# Side-chain substitutions in a minibinder for ribosomal protein uL29

The target is large ribosomal subunit protein uL29 from Planctomycetia.

Target sequence: MPATKTDFRGMSDEQLALSLKETEKTVFSLRFQSASDRKETATELKKAKKDIARIRTLQRERELTKLKALPADQLATRVASLGEKDKAGGPGKRLVRRQLRRVEALHAKATAKKGSK

Starting binder sequence: SEELKEFLRELYQEVKKTDVEEYEEVIEDGLDNFEEKNGVFLDQDFDYHKVMKMVADVDDDEEEIEKYLQ

Here is the predicted structure of the unmutated complex.
């Protein structure tokens, strides 16, 4: 039974978050080890970076699936809520702006479908 | 569209050189800059997924890169 490939799709959102943190700790550790075991460390670092990319992709897919399931009215509510956070500023305003753009694009698509015919 | 494909290939190569903590920021900033430079509006989550899947699945294989860019 090949157990060398982690099945991230079977994990809950919470399990994915924990797996991400563990893999990030692995990357951190491997960066400190690179001077003495170059070839083996490079291979392990590459694998860990690929795992991080897989986890983050799946997390974003799940977020997008949830957002795409919202009706246009609820998307509009989220746009308004994120707009208030964007105007308030403060820590994480870059993340808030990106979230706002994402939800605005989804809302525009939902509205355009109804108006295109 | 050939311009976007070339840009995504270059962005993938840049992300591979970036620390994992910066993957999302590098991709998102790159897509914003492409939109601004070319006067276009992308489905950024779609293109983000393409780049991240290349980071996850491609081992510097040019033929595999082309599969993800189709």
């Amino acid at each position: 039974m090949p157990a060398t490939k982690t099945d991230f799709r079977g994990m809950s959102d919470e399990q994915l978050a924990l797996s991400l943190k563990e893999t990030e700790k692995t990357v951190f550790s491997l960066r400190f080890q690179s001077a003495s075991d170059r070839k083996e460390t490079a291979t392990e670092l590459k694998k860990a970076k690929k795992d991080i990319a897989r986890i983050r992709t799946l997390q974003r897919e799940r977020e997008l699936t949830k957002l795409k399931a919202l009706p246009a009215d609820q998307l509009a509510t989220r746009v308004a809520s994120l707009g208030e956070k964007d105007k308030a500023g403060g820590p994480g305003k870059r993340l808030v702006r990106r979230q706002l753009r994402r939800v605005e694009a989804l809302h525009a698509k939902a509205t355009a479908k109804k108006g295109s015919k | 569209s050939e311009e976007l494909k070339e840009f995504l290939r270059e962005l993938y190569q840049e992300v591979k050189k970036t620390d994992v903590e910066e993957y999302e920021e590098v991709i998102e900033d790159g897509l914003d800059n492409f939109e601004e430079k070319n006067g276009v509006f992308l489905d950024q989550d779609f293109d983000y997924h393409k780049v991240m899947k290349m980071v996850a699945d491609v081992d510097d294989d040019e033929e595999e890169i082309e599969k993800y860019l189709q």

All structures and outcomes here are computed predictions, and none has been measured in a laboratory.

## 1. Y23R

Binder Y23, in helix 2, only grazes target K49, A53 and R56. With Y23R, the binder is expected to bind far less avidly than the starting design, which remains the current lead. No reliable complex emerges, plausibly because the arginine brings positive charge close to two basic target residues.

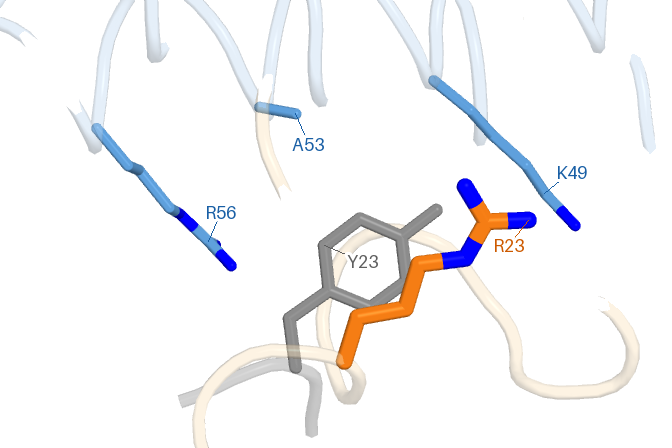
Y23R laid onto the earlier design's pose, with the old side chain gray, the new one orange and target K49, A53 and R56 blue. The close-ups each come from a single predicted structure, whose polar contacts are dashed; the text follows the consensus of the predictions, so the two can differ.

## 2. E35Q/F41Q

Binder E35, in helix 2, forms a salt bridge with target R101, while loop residue F41 brushes target R101 and A105. In predicted binding, E35Q/F41Q is about on par with the current lead and is not kept. Neither glutamine holds a steady contact, which suggests that the E35 bridge is dispensable.

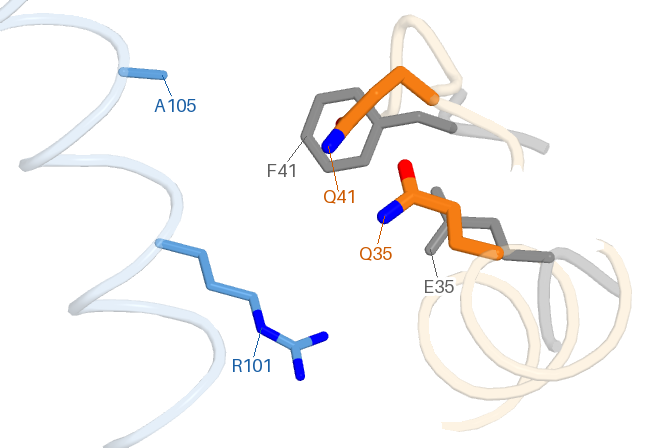
E35Q and F41Q with target R101 and A105.

## 3. E35W/D43E/Y48E/A56Q

Binder E35 and loop residue D43 pair with target R101 and K109, respectively. In helix 3, Y48 rests against target R60, and A56 meets target R54 through packing and a backbone hydrogen bond. Together the substitutions leave computed affinity much lower, with no dependable binding geometry. Lost aromatic packing or crowding at position 56 could be responsible, but the effects cannot be separated.

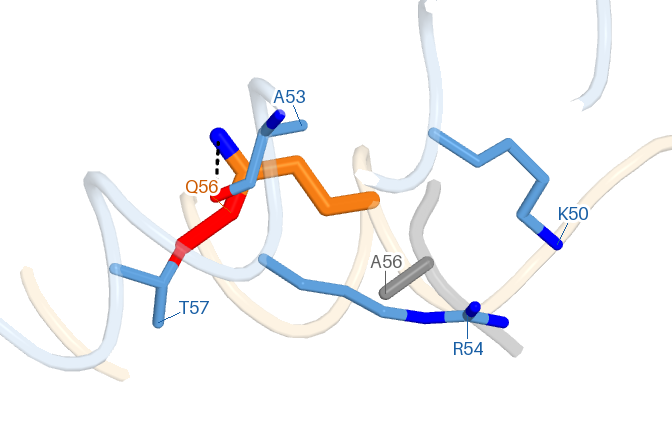
A56Q with target K50, A53, R54 and T57.

## 4. E25N

Binder E25, in helix 2, lies against target R94 and forms a salt bridge with it. The sequence containing E25N is predicted to bind more tightly and becomes the current lead. N25 has no stable partner, and binder H49 loses its packing against target R60, so the contacts do not explain the gain.

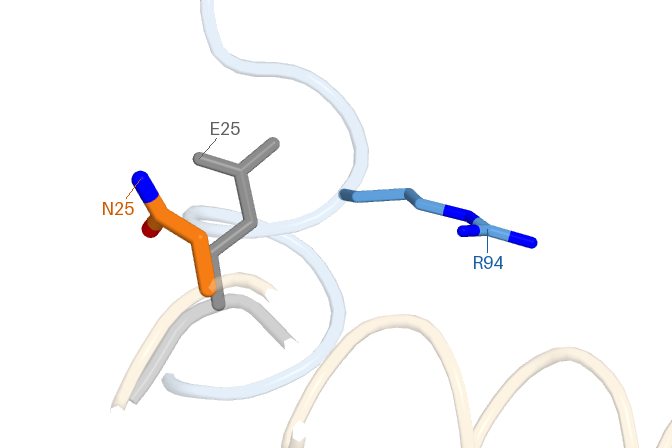
E25N with target R94.

## 5. V20L

Binder V20, in helix 2, nestles against target K49 and I52. With V20L, the binder is expected to bind far less avidly than the current lead. Leucine keeps both partners, reaches target V27 and has a backbone hydrogen bond with target R56. These contacts do not account for the loss, though the site may prefer valine's compact, branched shape.

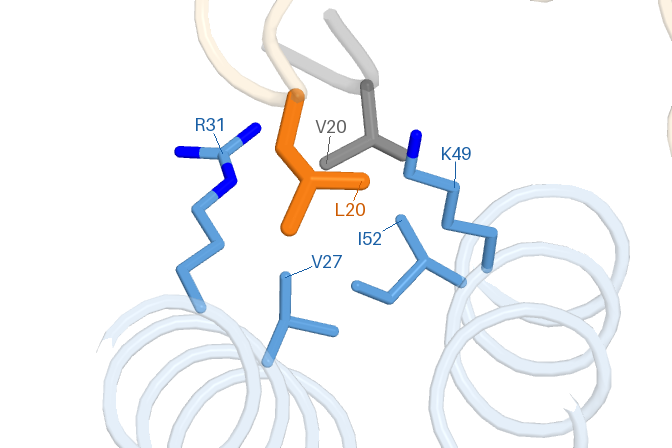
V20L with target V27, R31, K49 and I52.

## 6. D45L

Binder D45, in helix 3, forms salt bridges with target R60 and R102 and sits against target L64 and R102. In modelled binding, D45L is far inferior to the current lead. Leucine retains only the L64 contact. A carboxylate between the arginines probably supplies an attraction that hydrophobic packing cannot replace.

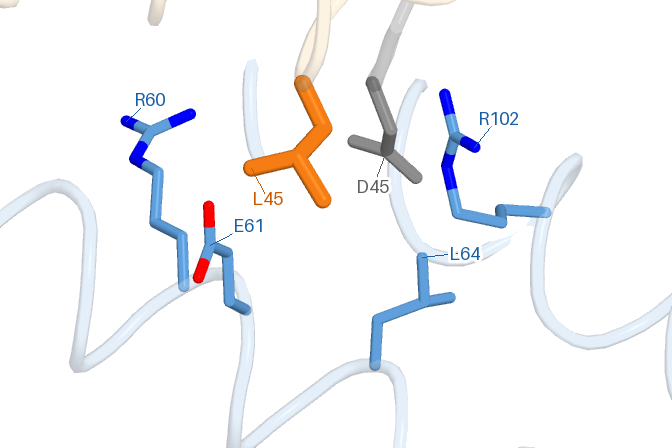
D45L with target R60, E61, L64 and R102.

## 7. E28Y/A56G

Binder E28, in helix 2, pairs with target R60 and meets target R98 through packing and a backbone hydrogen bond. Binder A56 has a backbone hydrogen bond with target R54. E28Y/A56G raises predicted affinity, and both substitutions join E25N in the current lead.

Y28 hydrogen-bonds to target R60 and R102 while lying against R98, and G56 makes its backbone bond with target K50. Binder E24 gains salt bridges to target R60 and R98, and binder N25 a hydrogen bond to R98, although binder D32 loses its bridge there. Tyrosine may suit this arginine cluster by offering both a flat ring and a hydroxyl, but the glycine could also contribute.

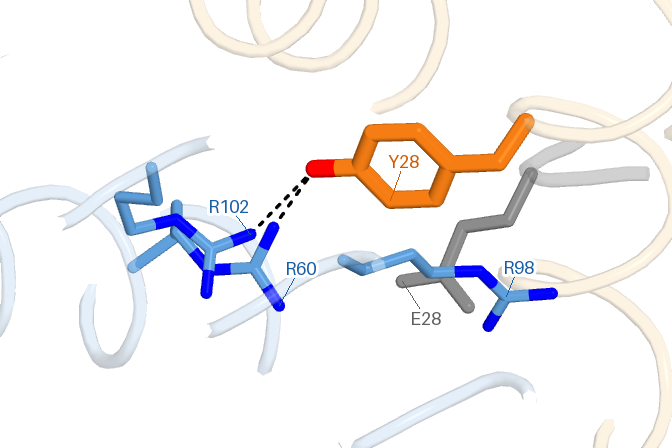
E28Y with target R60, R98 and R102.

## 8. Y28E/Q44Y/V55Q/G56E

Binder Y28 engages target R60, R98 and R102. In helix 3, Q44 leans on target R101, V55 touches target A53, and G56 has its backbone bond with target K50. The substituted sequence is predicted to bind much more loosely and cannot be placed reliably on the target. Losing the ring at 28 and the nonpolar contact at 55 may outweigh any attraction from the added acids.

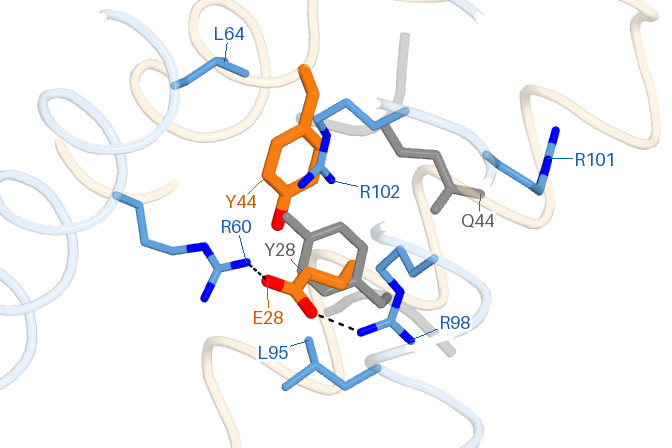
Y28E and Q44Y with target R60, L64, L95, R98, R101 and R102.

## 9. E24D/D29L/F41Q/D45W

In binder helix 2, E24 bridges target R60 and R98, and D29 pairs with target R94. Binder F41 rests on target R101, and D45 bridges target R60 and R102. With these substitutions, the binder is expected to bind less avidly than the current lead.

The shorter D24 reaches only R60, and L29 scarcely meets R94. Q41 and W45 still pack against the target, but W45 cannot form salt bridges, and binder N25 and Y28 lose hydrogen bonds. A thinner polar network around the arginines is the likely cause.

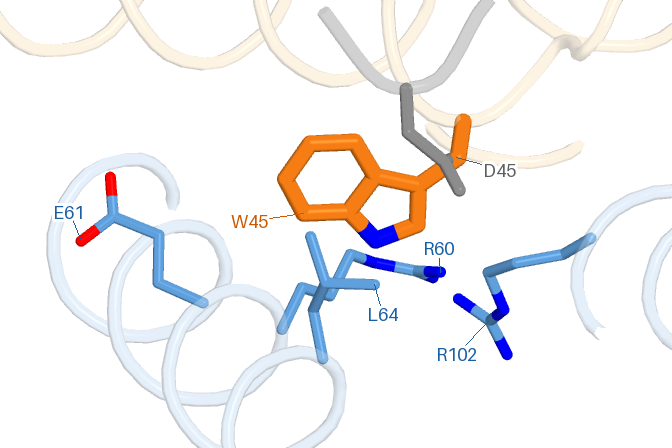
D45W with target R60, E61, L64 and R102.

## 10. E24A/D59E

Binder E24 links target R60 and R98, while loop residue D59 pairs with target K50. In computed binding, E24A/D59E is far inferior to the current lead, and no credible complex forms. Removing the carboxylate at 24 seems the likelier cause, since D59E preserves charge, but neither substitution is tested alone.

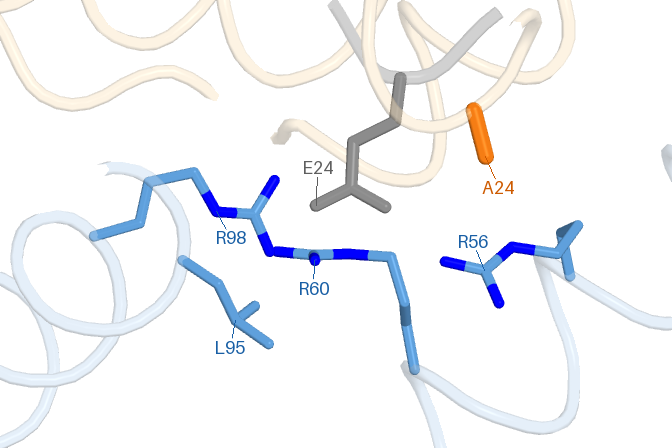
E24A with target R56, R60, L95 and R98.

## 11. K16E/H49L/K53R/D57E

Binder K16, in helix 1, has no steady partner. In helix 3, H49 touches and hydrogen-bonds to target E61, K53 lies near the like charge of target R9, and D57 skims target K5, K50 and R54. The substitutions leave predicted affinity higher, and all four enter the current lead.

E16 now pairs with target K50, which loses its bridge to binder D59. L49 lies across target T57, R60 and E61, while R53 forms a salt bridge with that glutamate. E57 bridges to target K5 and rests on target R54. Better charge matching, longer reach and broader packing may all contribute.

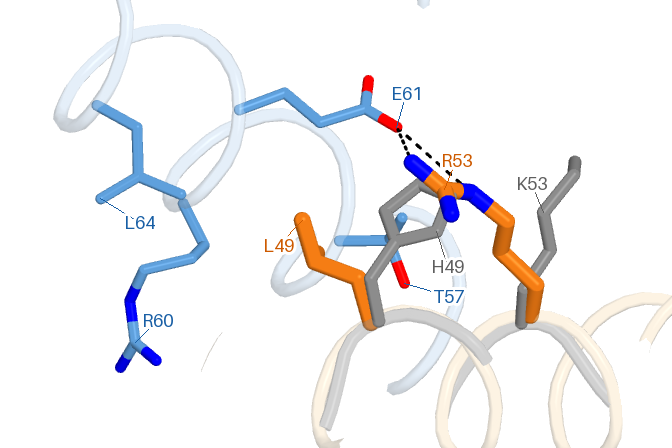
H49L and K53R with target T57, R60, E61 and L64.

## 12. N25D/F41R

Binder N25 now hydrogen-bonds to target R94 and R98, and F41 rests on target R101. The sequence containing N25D/F41R is predicted to bind about as tightly as the current lead and is not adopted. D25 forms salt bridges with R94 and R98, while R41 keeps its packing but sets like charges together. Binder E16 also loses its bridge to target K50, so gains and losses may cancel.

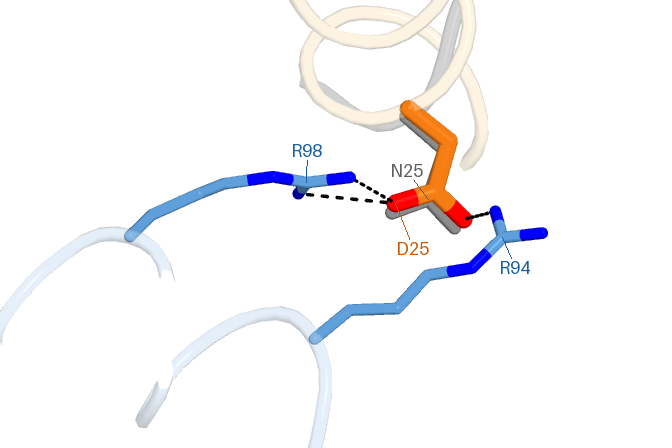
N25D with target R94 and R98.

## 13. V20D/M52L/V55N/D59E

Binder V20 contacts target K49, I52 and R56. In helix 3, M52 lies against target A53 and R56, and V55 meets target A53 and K50. Binder D59 only brushes target K5 and K50. The substituted binder is expected to bind far less avidly than the current lead, and its placement is uncertain. Polar groups at 20 and 55 may fit poorly against the target's nonpolar I52 and A53, though no single cause is isolated.

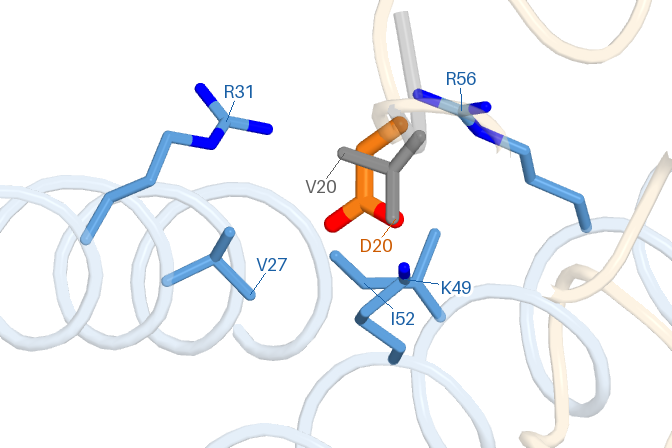
V20D laid onto the earlier design's pose, with target V27, R31, K49, I52 and R56.

## 14. D19P

Binder D19, in the loop before helix 2, lies against target R31 in a salt bridge. In modelled binding, D19P is roughly on par with the current lead, which stands. Proline hardly reaches R31, and target K50 exchanges binder E16 for D59. The D19 bridge appears expendable, perhaps because binder E21 also pairs with R31.

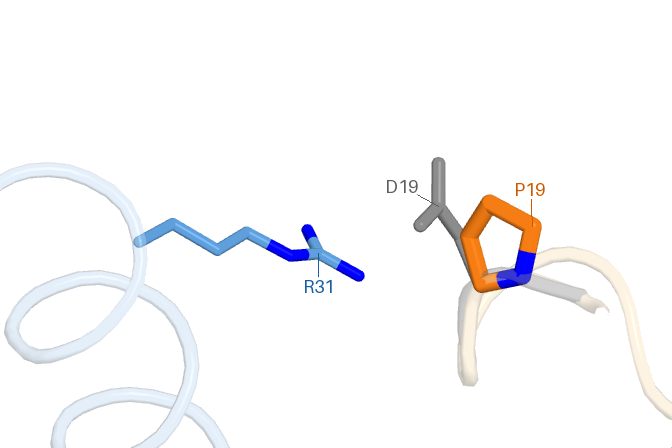
D19P with target R31.

## 15. Q44L

Binder Q44, in helix 3, leans on target R101. Q44L leaves predicted affinity about where it was and is not kept. Leucine makes the same contact, suggesting that the amide is unnecessary. Binder E16 trades its bridge to target K50 for a backbone hydrogen bond with target K49.

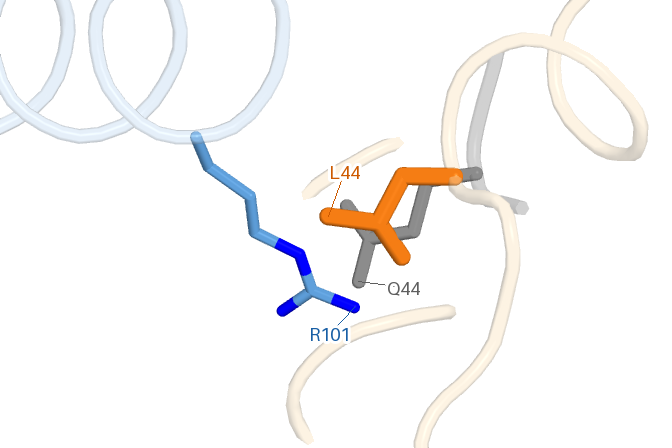
Q44L with target R101.

## 16. Y23W/V58A

Binder Y23 grazes target K49, A53 and R56, and loop residue V58 has a backbone hydrogen bond with target K50. The sequence containing Y23W/V58A is predicted to bind with much the same tightness, so the current lead stays. W23 settles against target K49, I52 and A53, while A58 loses the backbone bond. The extra packing may offset that loss, or both may matter little.

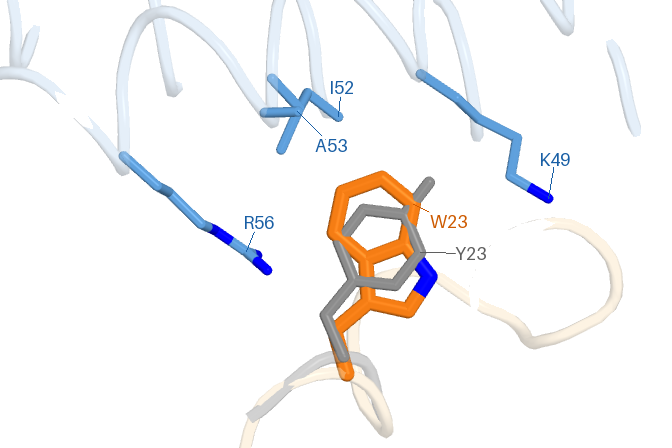
Y23W with target K49, I52, A53 and R56.

## 17. E24Q/F41E/R53D/D59M

Binder E24 bridges target R60 and R98, and R53 pairs with target E61. Binder F41 rests on target R101, and D59 skims target K5 and K50. With these substitutions, the binder is expected to bind far less avidly than the current lead.

Q24 manages only a hydrogen bond to R60, and the other new side chains make glancing contacts. Binder E16, N25 and L42 also lose polar interactions. The missing salt bridges at 24 and 53 are plausible causes.

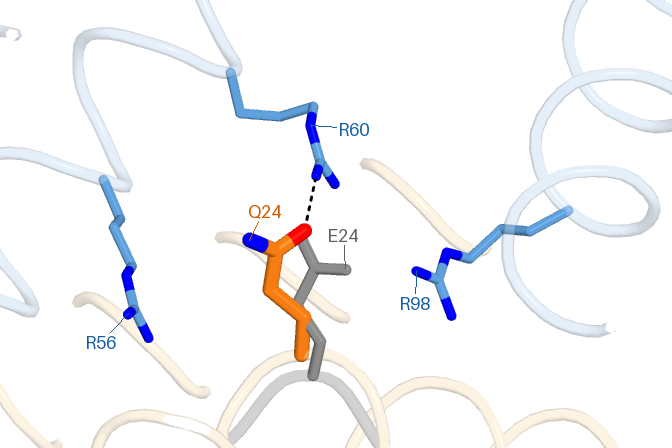
E24Q with target R56, R60 and R98.

## 18. T18M

Binder loop residue T18 has a backbone hydrogen bond with target K49. In computed binding, T18M is about on par with the current lead and is not adopted. Methionine keeps the bond, presumably because it does not depend on this side chain. Target K50 switches from binder E16 to D59.

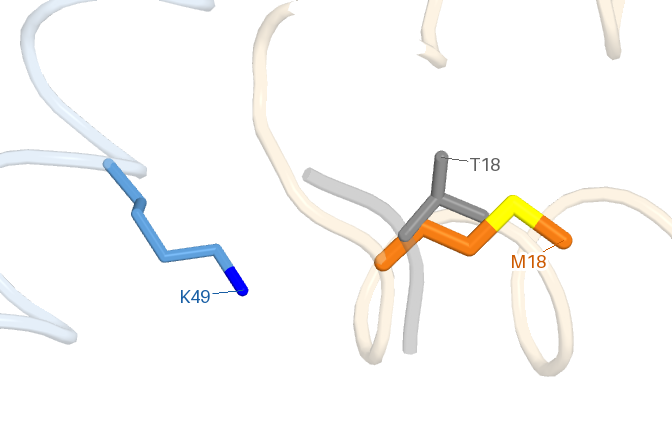
T18M with target K49.

## The final design and what the target favors

Design 11 is the best overall. It carries K16E/E25N/E28Y/H49L/K53R/A56G/D57E, has a confidently modelled interface and is predicted to bind far more tightly than the starting binder.

Final binder sequence: SEELKEFLRELYQEVEKTDVEEYENVIYDGLDNFEEKNGVFLDQDFDYLKVMRMVGEVDDDEEEIEKYLQ

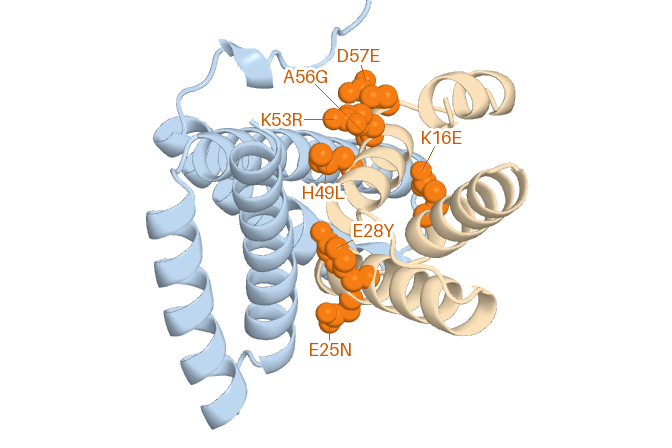
The whole final complex, with the target pale blue, the binder pale orange and side chains that differ from the start as orange spheres.

The predictions favor a polar network around target R60, R98 and R102, built from binder E24 and D45, each bridging neighboring arginines, and the ring and hydroxyl of Y28. The evidence is most direct for D45, the only one of these replaced alone. Not every salt bridge helps: asparagine outperforms glutamate at binder position 25, and the acids at 19 and 35 appear optional.

Near target I52 and A53, the predictions favor nonpolar binder side chains, most clearly valine at 20, probably supported by M52 and V55, with an aromatic residue at 23. Binder L49, R53 and E57 are favored as a group with E16, supplying packing and locally matched charges, including a cation for target E61. Binder positions 18, 41 and 44 appear tolerant of change.

The substitutions to avoid are arginine at 23, leucine at 20 and removal of the carboxylate at 45. Combined substitutions also argue against shortening or neutralizing E24 and against polar residues at 20 or 55. Although the target is strongly basic, predicted binding seems to depend more on where the binder's acids sit than on how many it carries.